Scientist: The target is a CYTH domain-containing protein from Bilateria.

Target sequence: MPRNVEIKARVSNLKEMTDKAQVLANDVGTVIQQEDTFFKVPNGRLKLRKLDTVLSAALGVRGTVKKSRQLIIFAQTKIHLDQVEGLGEFIELEVILRDDQTEEEGHLIVRDIMKTLGISNDDLLDCAYMDMLSNA

Starting minibinder: MTAKELLELGIKILADAGEIDPDDVTPKKIDKYSEDGYIIDELYETPMKDGRIARFYVGEAKSSKKKDKASVTIITFKQ

Predicted structure:
Amino acid sequence: MPRNVEIKARVSNLKEMTDKAQVLANDVGTVIQQEDTFFKVPNGRLKLRKLDTVLSAALGVRGTVKKSRQLIIFAQTKIHLDQVEGLGEFIELEVILRDDQTEEEGHLIVRDIMKTLGISNDDLLDCAYMDMLSNA
Amino acid sequence: MTAKELLELGIKILADAGEIDPDDVTPKKIDKYSEDGYIIDELYETPMKDGRIARFYVGEAKSSKKKDKASVTIITFKQ
Repeated sequence: MPRNVEIKARVSNLKEMTDKAQVLANDVGTVIQQEDTFFKVPNGRLKLRKLDTVLSAALGVRGTVKKSRQLIIFAQTKIHLDQVEGLGEFIELEVILRDDQTEEEGHLIVRDIMKTLGISNDDLLDCAYMDMLSNA
Repeated sequence: MTAKELLELGIKILADAGEIDPDDVTPKKIDKYSEDGYIIDELYETPMKDGRIARFYVGEAKSSKKKDKASVTIITFKQ
């Protein structure tokens, strides 16, 4: 049983979403710059968080995801407000389950936060940022 | 590729480049978590020759419909 439940959604106005999340959590949050490099493999996902030049030379690079993330913690939920280079603006919710909680309880927590922040089911995504970049 | 094969590929490439000793790679305890349609349930760690630590987060696709069945994420950091 995974220790977390997560969703990812498009955001039409990241500034407005950020303001709502900061009010909800009563916290301004922390900005993180993150770069993931994905490598060419026959099948599977091999990635490096923080570039390693040895892997790049050996395998070749499929692509790179660069993002500026604002992390806001509300109770047991990590709220990630992402500006992704070349893709746009996104929010991820990651609920960290306590030992006495089920995955279904995690989904209920996500749903309540989605409602509070105004995240529509129509904006939900089921793919990784690298997959969106490959299709662009 | 299986998750094991993908992990071994990442290890071999770093070892062949002289960045790690494959015999130093050890499993570490991890609570399962979900990321991008994968369940990450194995963690391996090794010191690197330059003083960093390399961690290999290993997982498998949640859905049989996902084309890429295995995931390995390598994170390097200074301790």

All structures and binding outcomes here are computed predictions, with no experimental measurement behind them.

What happens with I13F+D36M+I39E+F77Q?

Colleague: It scores below the reference, the starting design, and its placement is uncertain. Binder I13 sat against target L55, A58 and L59, I39 against target P2, and D36 formed salt bridges with target K8 and R45. Methionine cannot make those bridges, which may contribute.

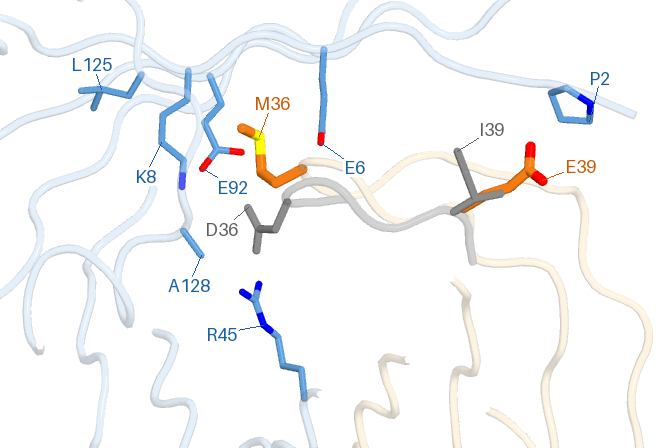
D36M and I39E near target P2, K8 and R45, with old side chains gray, new ones orange and target residues blue. Throughout, dashed lines are the polar contacts of just the one model drawn; the text counts only contacts that most of the models share.

Scientist: And K67R+A70F+T73D?

Colleague: This scores above the reference and replaces it. On binder strand 4, T73 simply rested against target K47, whereas D73 forms salt bridges with both K47 and R45, a plausible source of the gain. Binder F70 keeps the backbone hydrogen bonding to target R45, and R67 only grazes target N43.

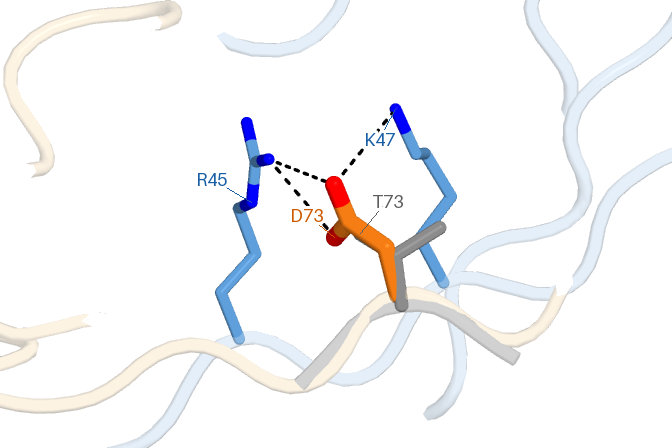
T73D beside target R45 and K47.

Scientist: What about E35K+I39W+V72Q+I74D?

Colleague: It scores far below, with no reliable binding mode. Binder V72 and I74 covered target L46 and L48, a greasy surface that probably suits polar replacements poorly. E35K also puts a positive charge where an acid paired with target K47.

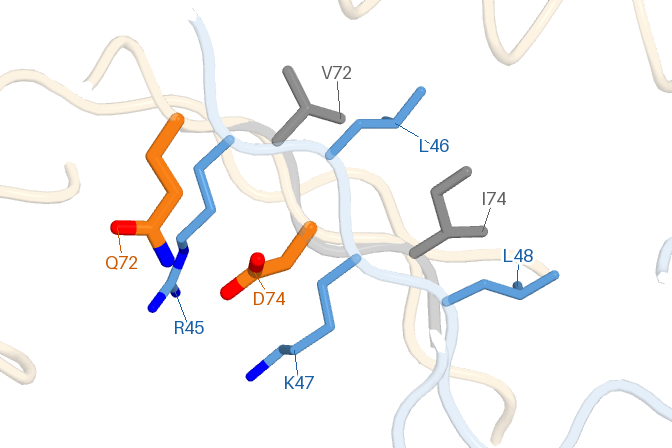
I74D and V72Q near target L46 and L48, laid onto the earlier design's pose.

Scientist: How does L9Y+Y38E+I39G+D68Y do?

Colleague: Far below the reference is where it scores, and the model cannot settle its position. Binder L9 touched target V41 and L46, Y38 lay against target R45, and loop residue D68 hydrogen-bonded to target G44's backbone. Any of these could matter.

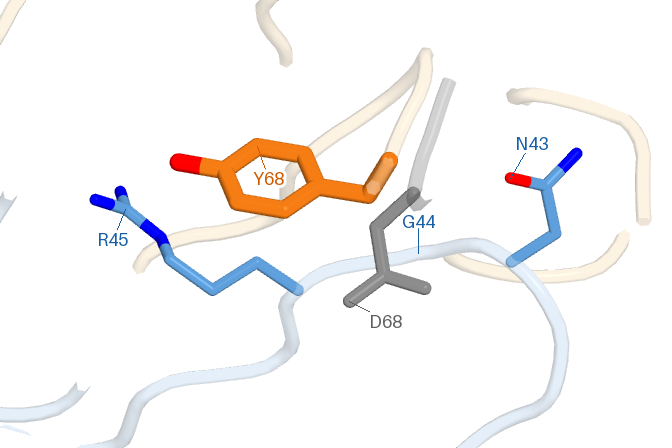
D68Y beside target N43, G44 and R45.

Scientist: Y33N+D36R+D73E?

Colleague: That scores far below too, without a dependable pose. Arginine at binder position 36 would face the positive target K8 and R45, so repulsion is a likely cause. D73E keeps its charge but lengthens the side chain, with unknown effect.

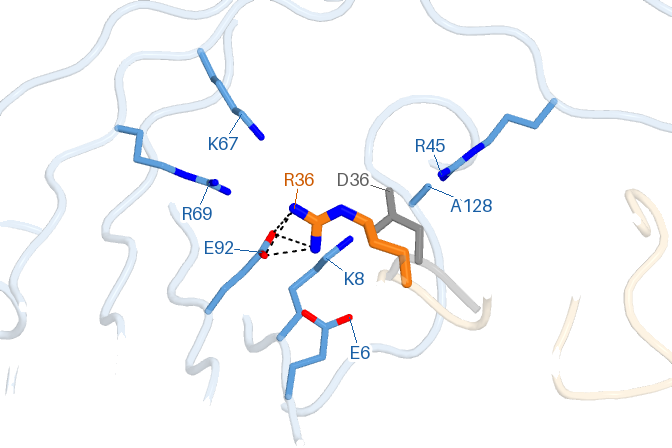
D36R near target E6, K8 and R45.

Scientist: What comes of S34D+I39Q+I74T?

Colleague: The design scores far below and docks unreliably. Threonine offers target L46 and L48 less nonpolar surface than binder I74 did. S34D, on binder strand 1, may also bring an acid too near target E6.

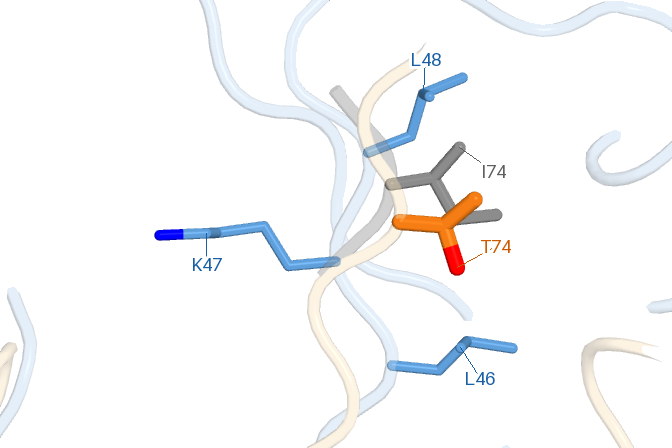
I74T near target L46, K47 and L48.

Scientist: And L6H+Y38D+D68Q?

Colleague: It scores below the reference, its pose unresolved. On binder helix 1, L6 nestled against target V41 and G44, where a more polar histidine may fit badly. The binder also gives up Y38's ring beside target R45.

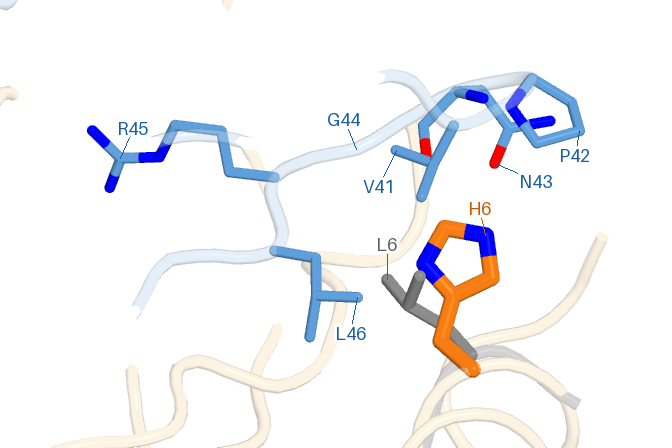
L6H near target V41, G44 and L46.

Scientist: What does L6A+D73T+I75T give?

Colleague: A design that scores below the reference. Binder A6 no longer reaches target V41 and G44, and T73 touches target K47 but loses the bridges to it and R45. Both losses plausibly count. Binder position 75 skims target R49 before and after.

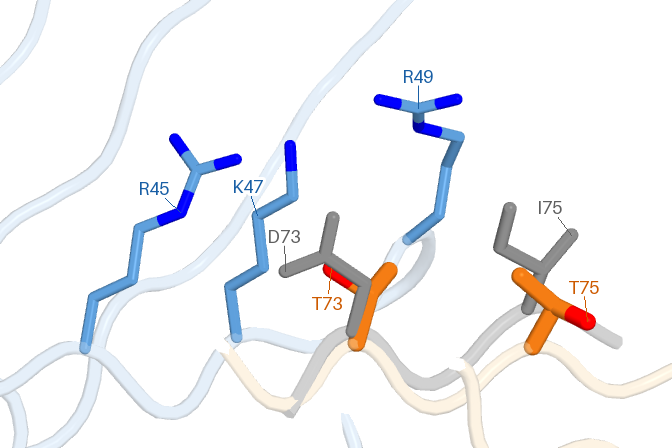
D73T and I75T near target R45, K47 and R49.

Scientist: How about S71Y+V72M?

Colleague: The pair scores below, and no trustworthy placement emerges. Binder S71 hydrogen-bonded to target R45, while V72 paired with the target's backbone and touched its L46. Larger side chains may crowd this junction of strands.

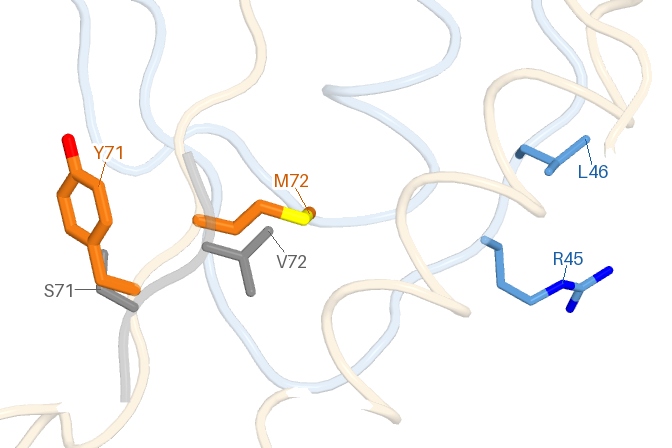
V72M and S71Y beside target R45 and L46.

Scientist: M1K+E35R+R52K?

Colleague: This also scores below. Binder R35 loses the glutamate's bridge to target K47 and its backbone hydrogen bond to target E6. Binder K1 still touches target P42, and K52 makes no lasting contact. Positive charge near K47 may be unwelcome.

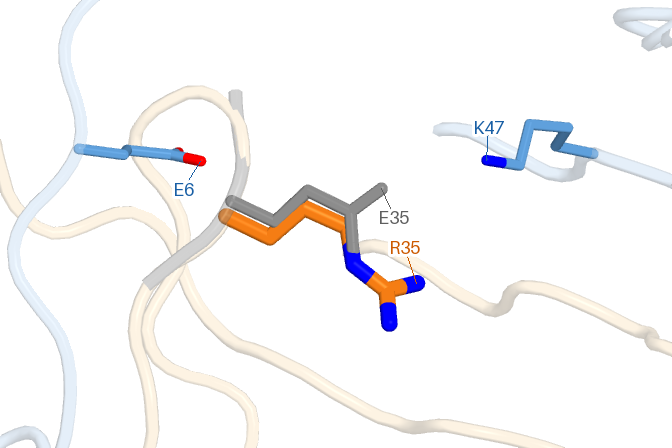
E35R near target E6 and K47.

Scientist: What about M1T+I75E?

Colleague: It scores above and becomes the reference. Binder I75 hardly reached target R49, but E75 forms a salt bridge with it. At the binder's tip, T1 trades target P42 for N43. Either edit could be responsible.

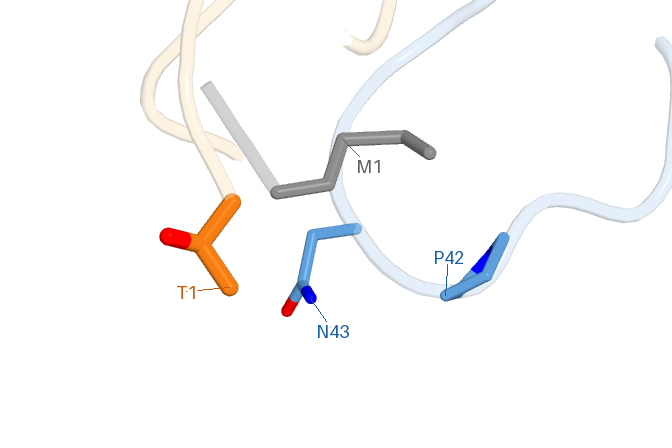
M1T near target P42 and N43.

Scientist: And Y38D+F70D+D73W?

Colleague: That scores far below, leaving the binding mode in doubt. Tryptophan cannot reproduce binder D73's bridges to target R45 and K47, and the new acids, each replacing an aromatic ring, apparently fail to compensate.

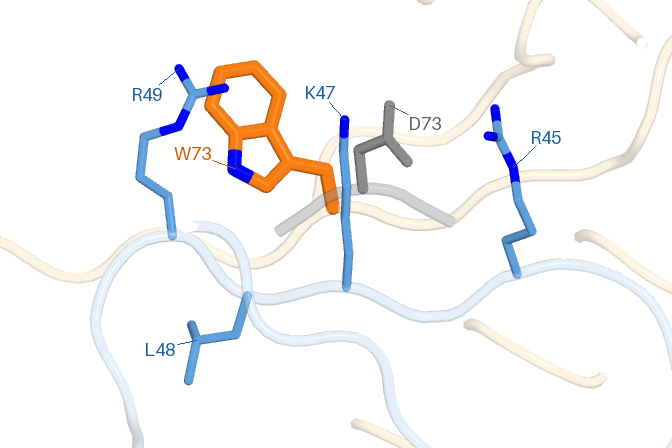
D73W near target R45 and K47.

Scientist: How does G10A+E35D+S71T fare?

Colleague: Scoring above the reference, it takes over. A10 adds a methyl group against target L46 from binder helix 1. Binder T71 keeps serine's hydrogen bond to target R45, adds one to its backbone and fits against it. That snugger fit may outweigh binder D35 losing the target K47 bridge and sitting near the negative target E6.

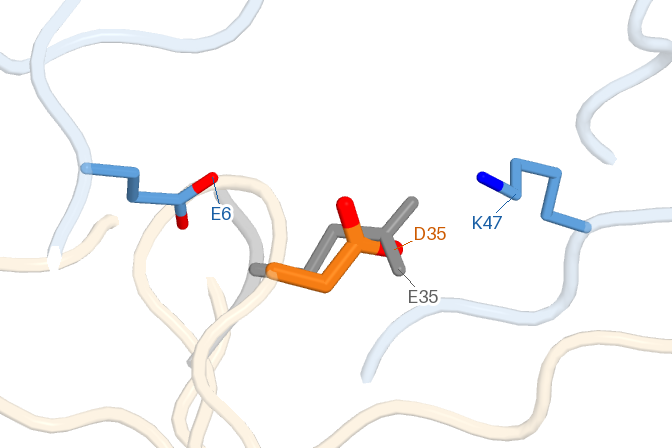
E35D near target E6 and K47.

Scientist: S34N+G37D+S64G+D73K?

Colleague: It scores far below. Binder K73 still touches target K47, but the bridges to it and R45 vanish, and binder D37 approaches the like-charged target D131. These mismatches probably outweigh binder N34's extra hydrogen bonding to target N4.

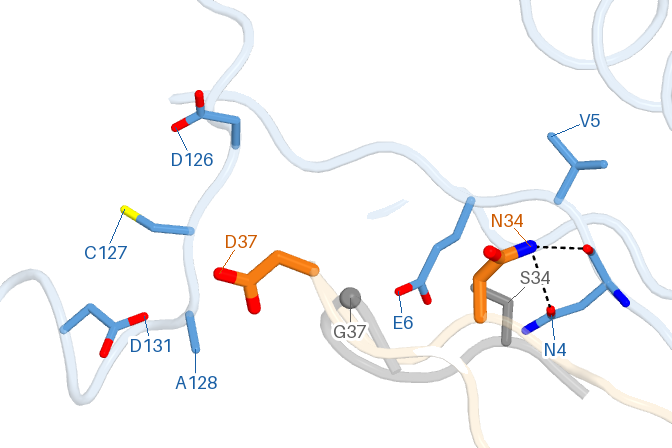
S34N and G37D near target N4, E6 and D131.

Scientist: What happens with E19Q+K32H+D35P?

Colleague: The result scores far below, with no firm placement. Binder D35 made a backbone hydrogen bond to target E6, and proline, lacking an amide hydrogen, may disrupt that strand. Any relief from removing binder E19's charge near target D52 is hidden.

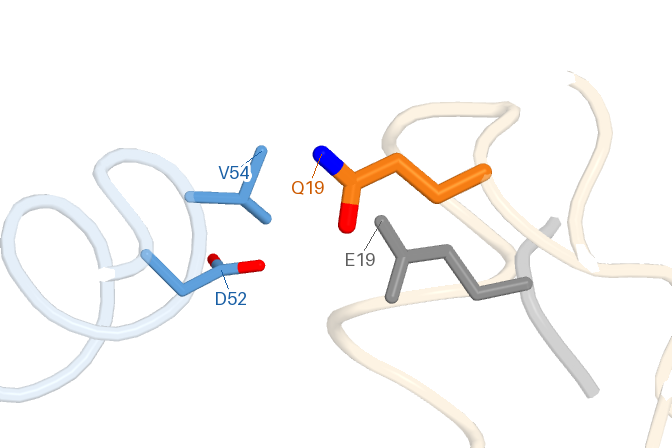
E19Q near target D52 and V54.

Scientist: And D31W+R67D+T71E?

Colleague: This scores far below, and the binder shifts. Its E71 gains bridges to target R45 and K47 but loses threonine's hydrogen bonding to R45's backbone. Binder L6 leaves target R45 and L46, and D67 drops arginine's contact with target D131. New bridges seem unable to make up for the disturbed fit.

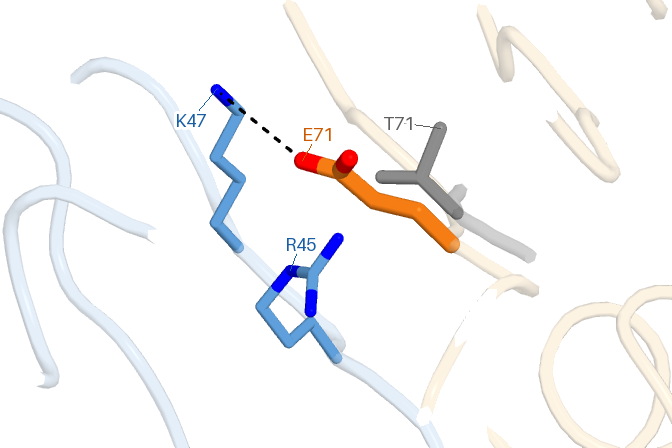
T71E near target R45 and K47, with the old binder laid onto the new pose.

Scientist: What about D41Y+M48K+K66P+T76F?

Colleague: It scores above, so these edits join the reference. Binder T76 made no stable contact, whereas F76 rests against target L48 and D52, perhaps helping by extending strand 4's nonpolar face. Binder P66 only brushes the target, and Y41 and K48 have no persistent contact with it.

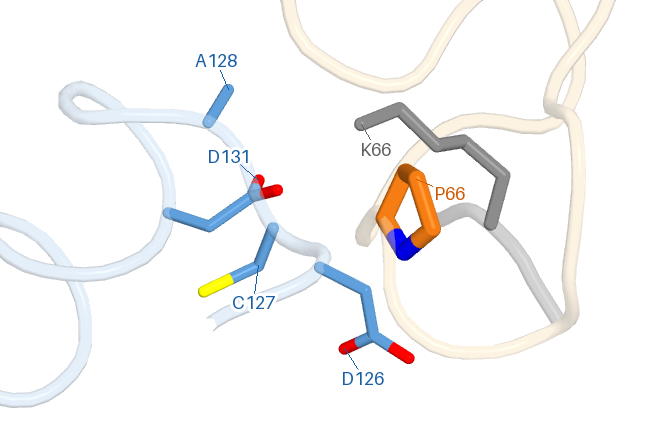
K66P near target D126, A128 and D131.

Scientist: D16E+D24S+E75T?

Colleague: It scores level with the reference, which stays. Binder positions 16 and 24 have no steady partners. By now binder E75 merely grazes target L48, without its R49 bridge, so threonine presumably has little to lose.

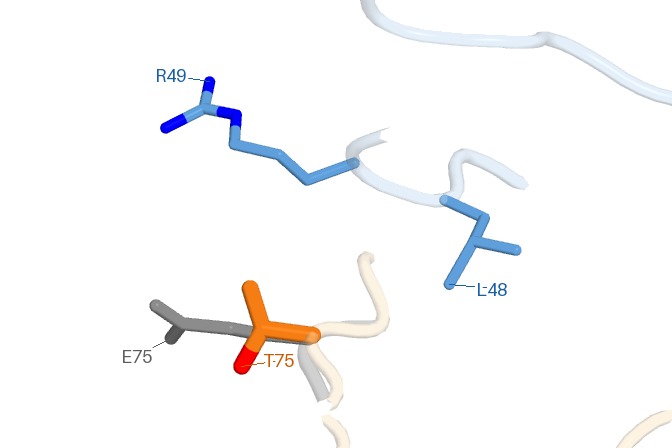
E75T near target L48 and R49.

Scientist: And A17E+D36N+I74P?

Colleague: That scores far below, with an uncertain pose. Proline cannot donate binder I74's backbone hydrogen bond in the pairing with target K47 and R49. Binder N36 lacks the charge for target K8 and R45, and E17 puts an acid against the nonpolar target V54.

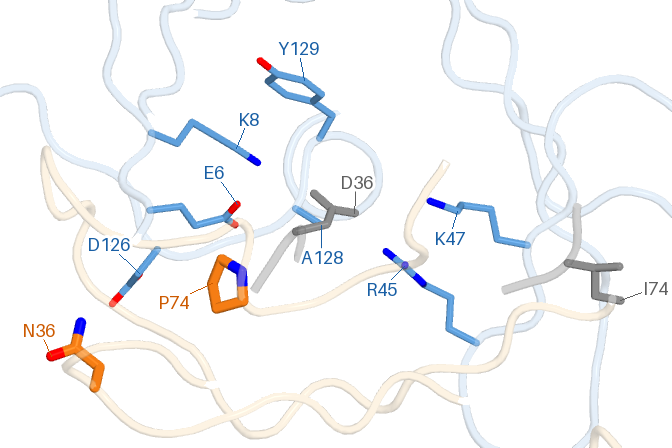
D36N and I74P near target K8, R45 and K47, laid onto the earlier design's pose.

Scientist: Which design is best overall?

Colleague: The one carrying M1T+G10A+E35D+D41Y+M48K+K66P+K67R+A70F+S71T+T73D+I75E+T76F. It scores far above the start, with a confidently predicted interface.

Its sequence: TTAKELLELAIKILADAGEIDPDDVTPKKIDKYSDDGYIIYELYETPKKDGRIARFYVGEAKSSKPRDKFTVDIEFFKQ

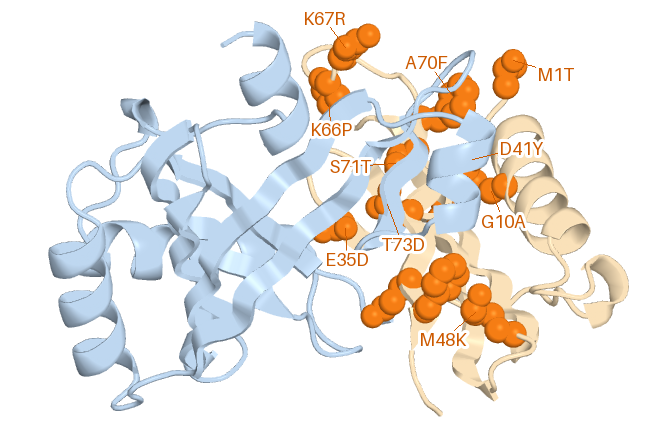
The final complex, with the target pale blue, the binder pale orange and side chains that differ from the start as orange spheres.

Scientist: What does this target want from a binder?

Colleague: Edits always came in groups, so individual preferences are inferences. The predictions favor a strand whose backbone, at binder positions 70, 72 and 74, pairs with target R45, K47 and R49. They favor nonpolar V72, I74 and F76 over target L46 and L48, and a compact hydrogen-bonding T71 beside target R45. Binder D36 and D73 supply acids for target K8, R45 and K47, while the acid at binder position 75 appears dispensable.

On the binder's helix, nonpolar L6 and small A10 suit the patch around target V41 and L46, and I13, L14 and A17 cover the target helix bearing V54, L55, A58 and L59.

The predictions disfavor positive charge at binder positions 35, 36 and 73, polar replacements at 72 and 74, bulky side chains at 71, and proline in the strands that pair with the target.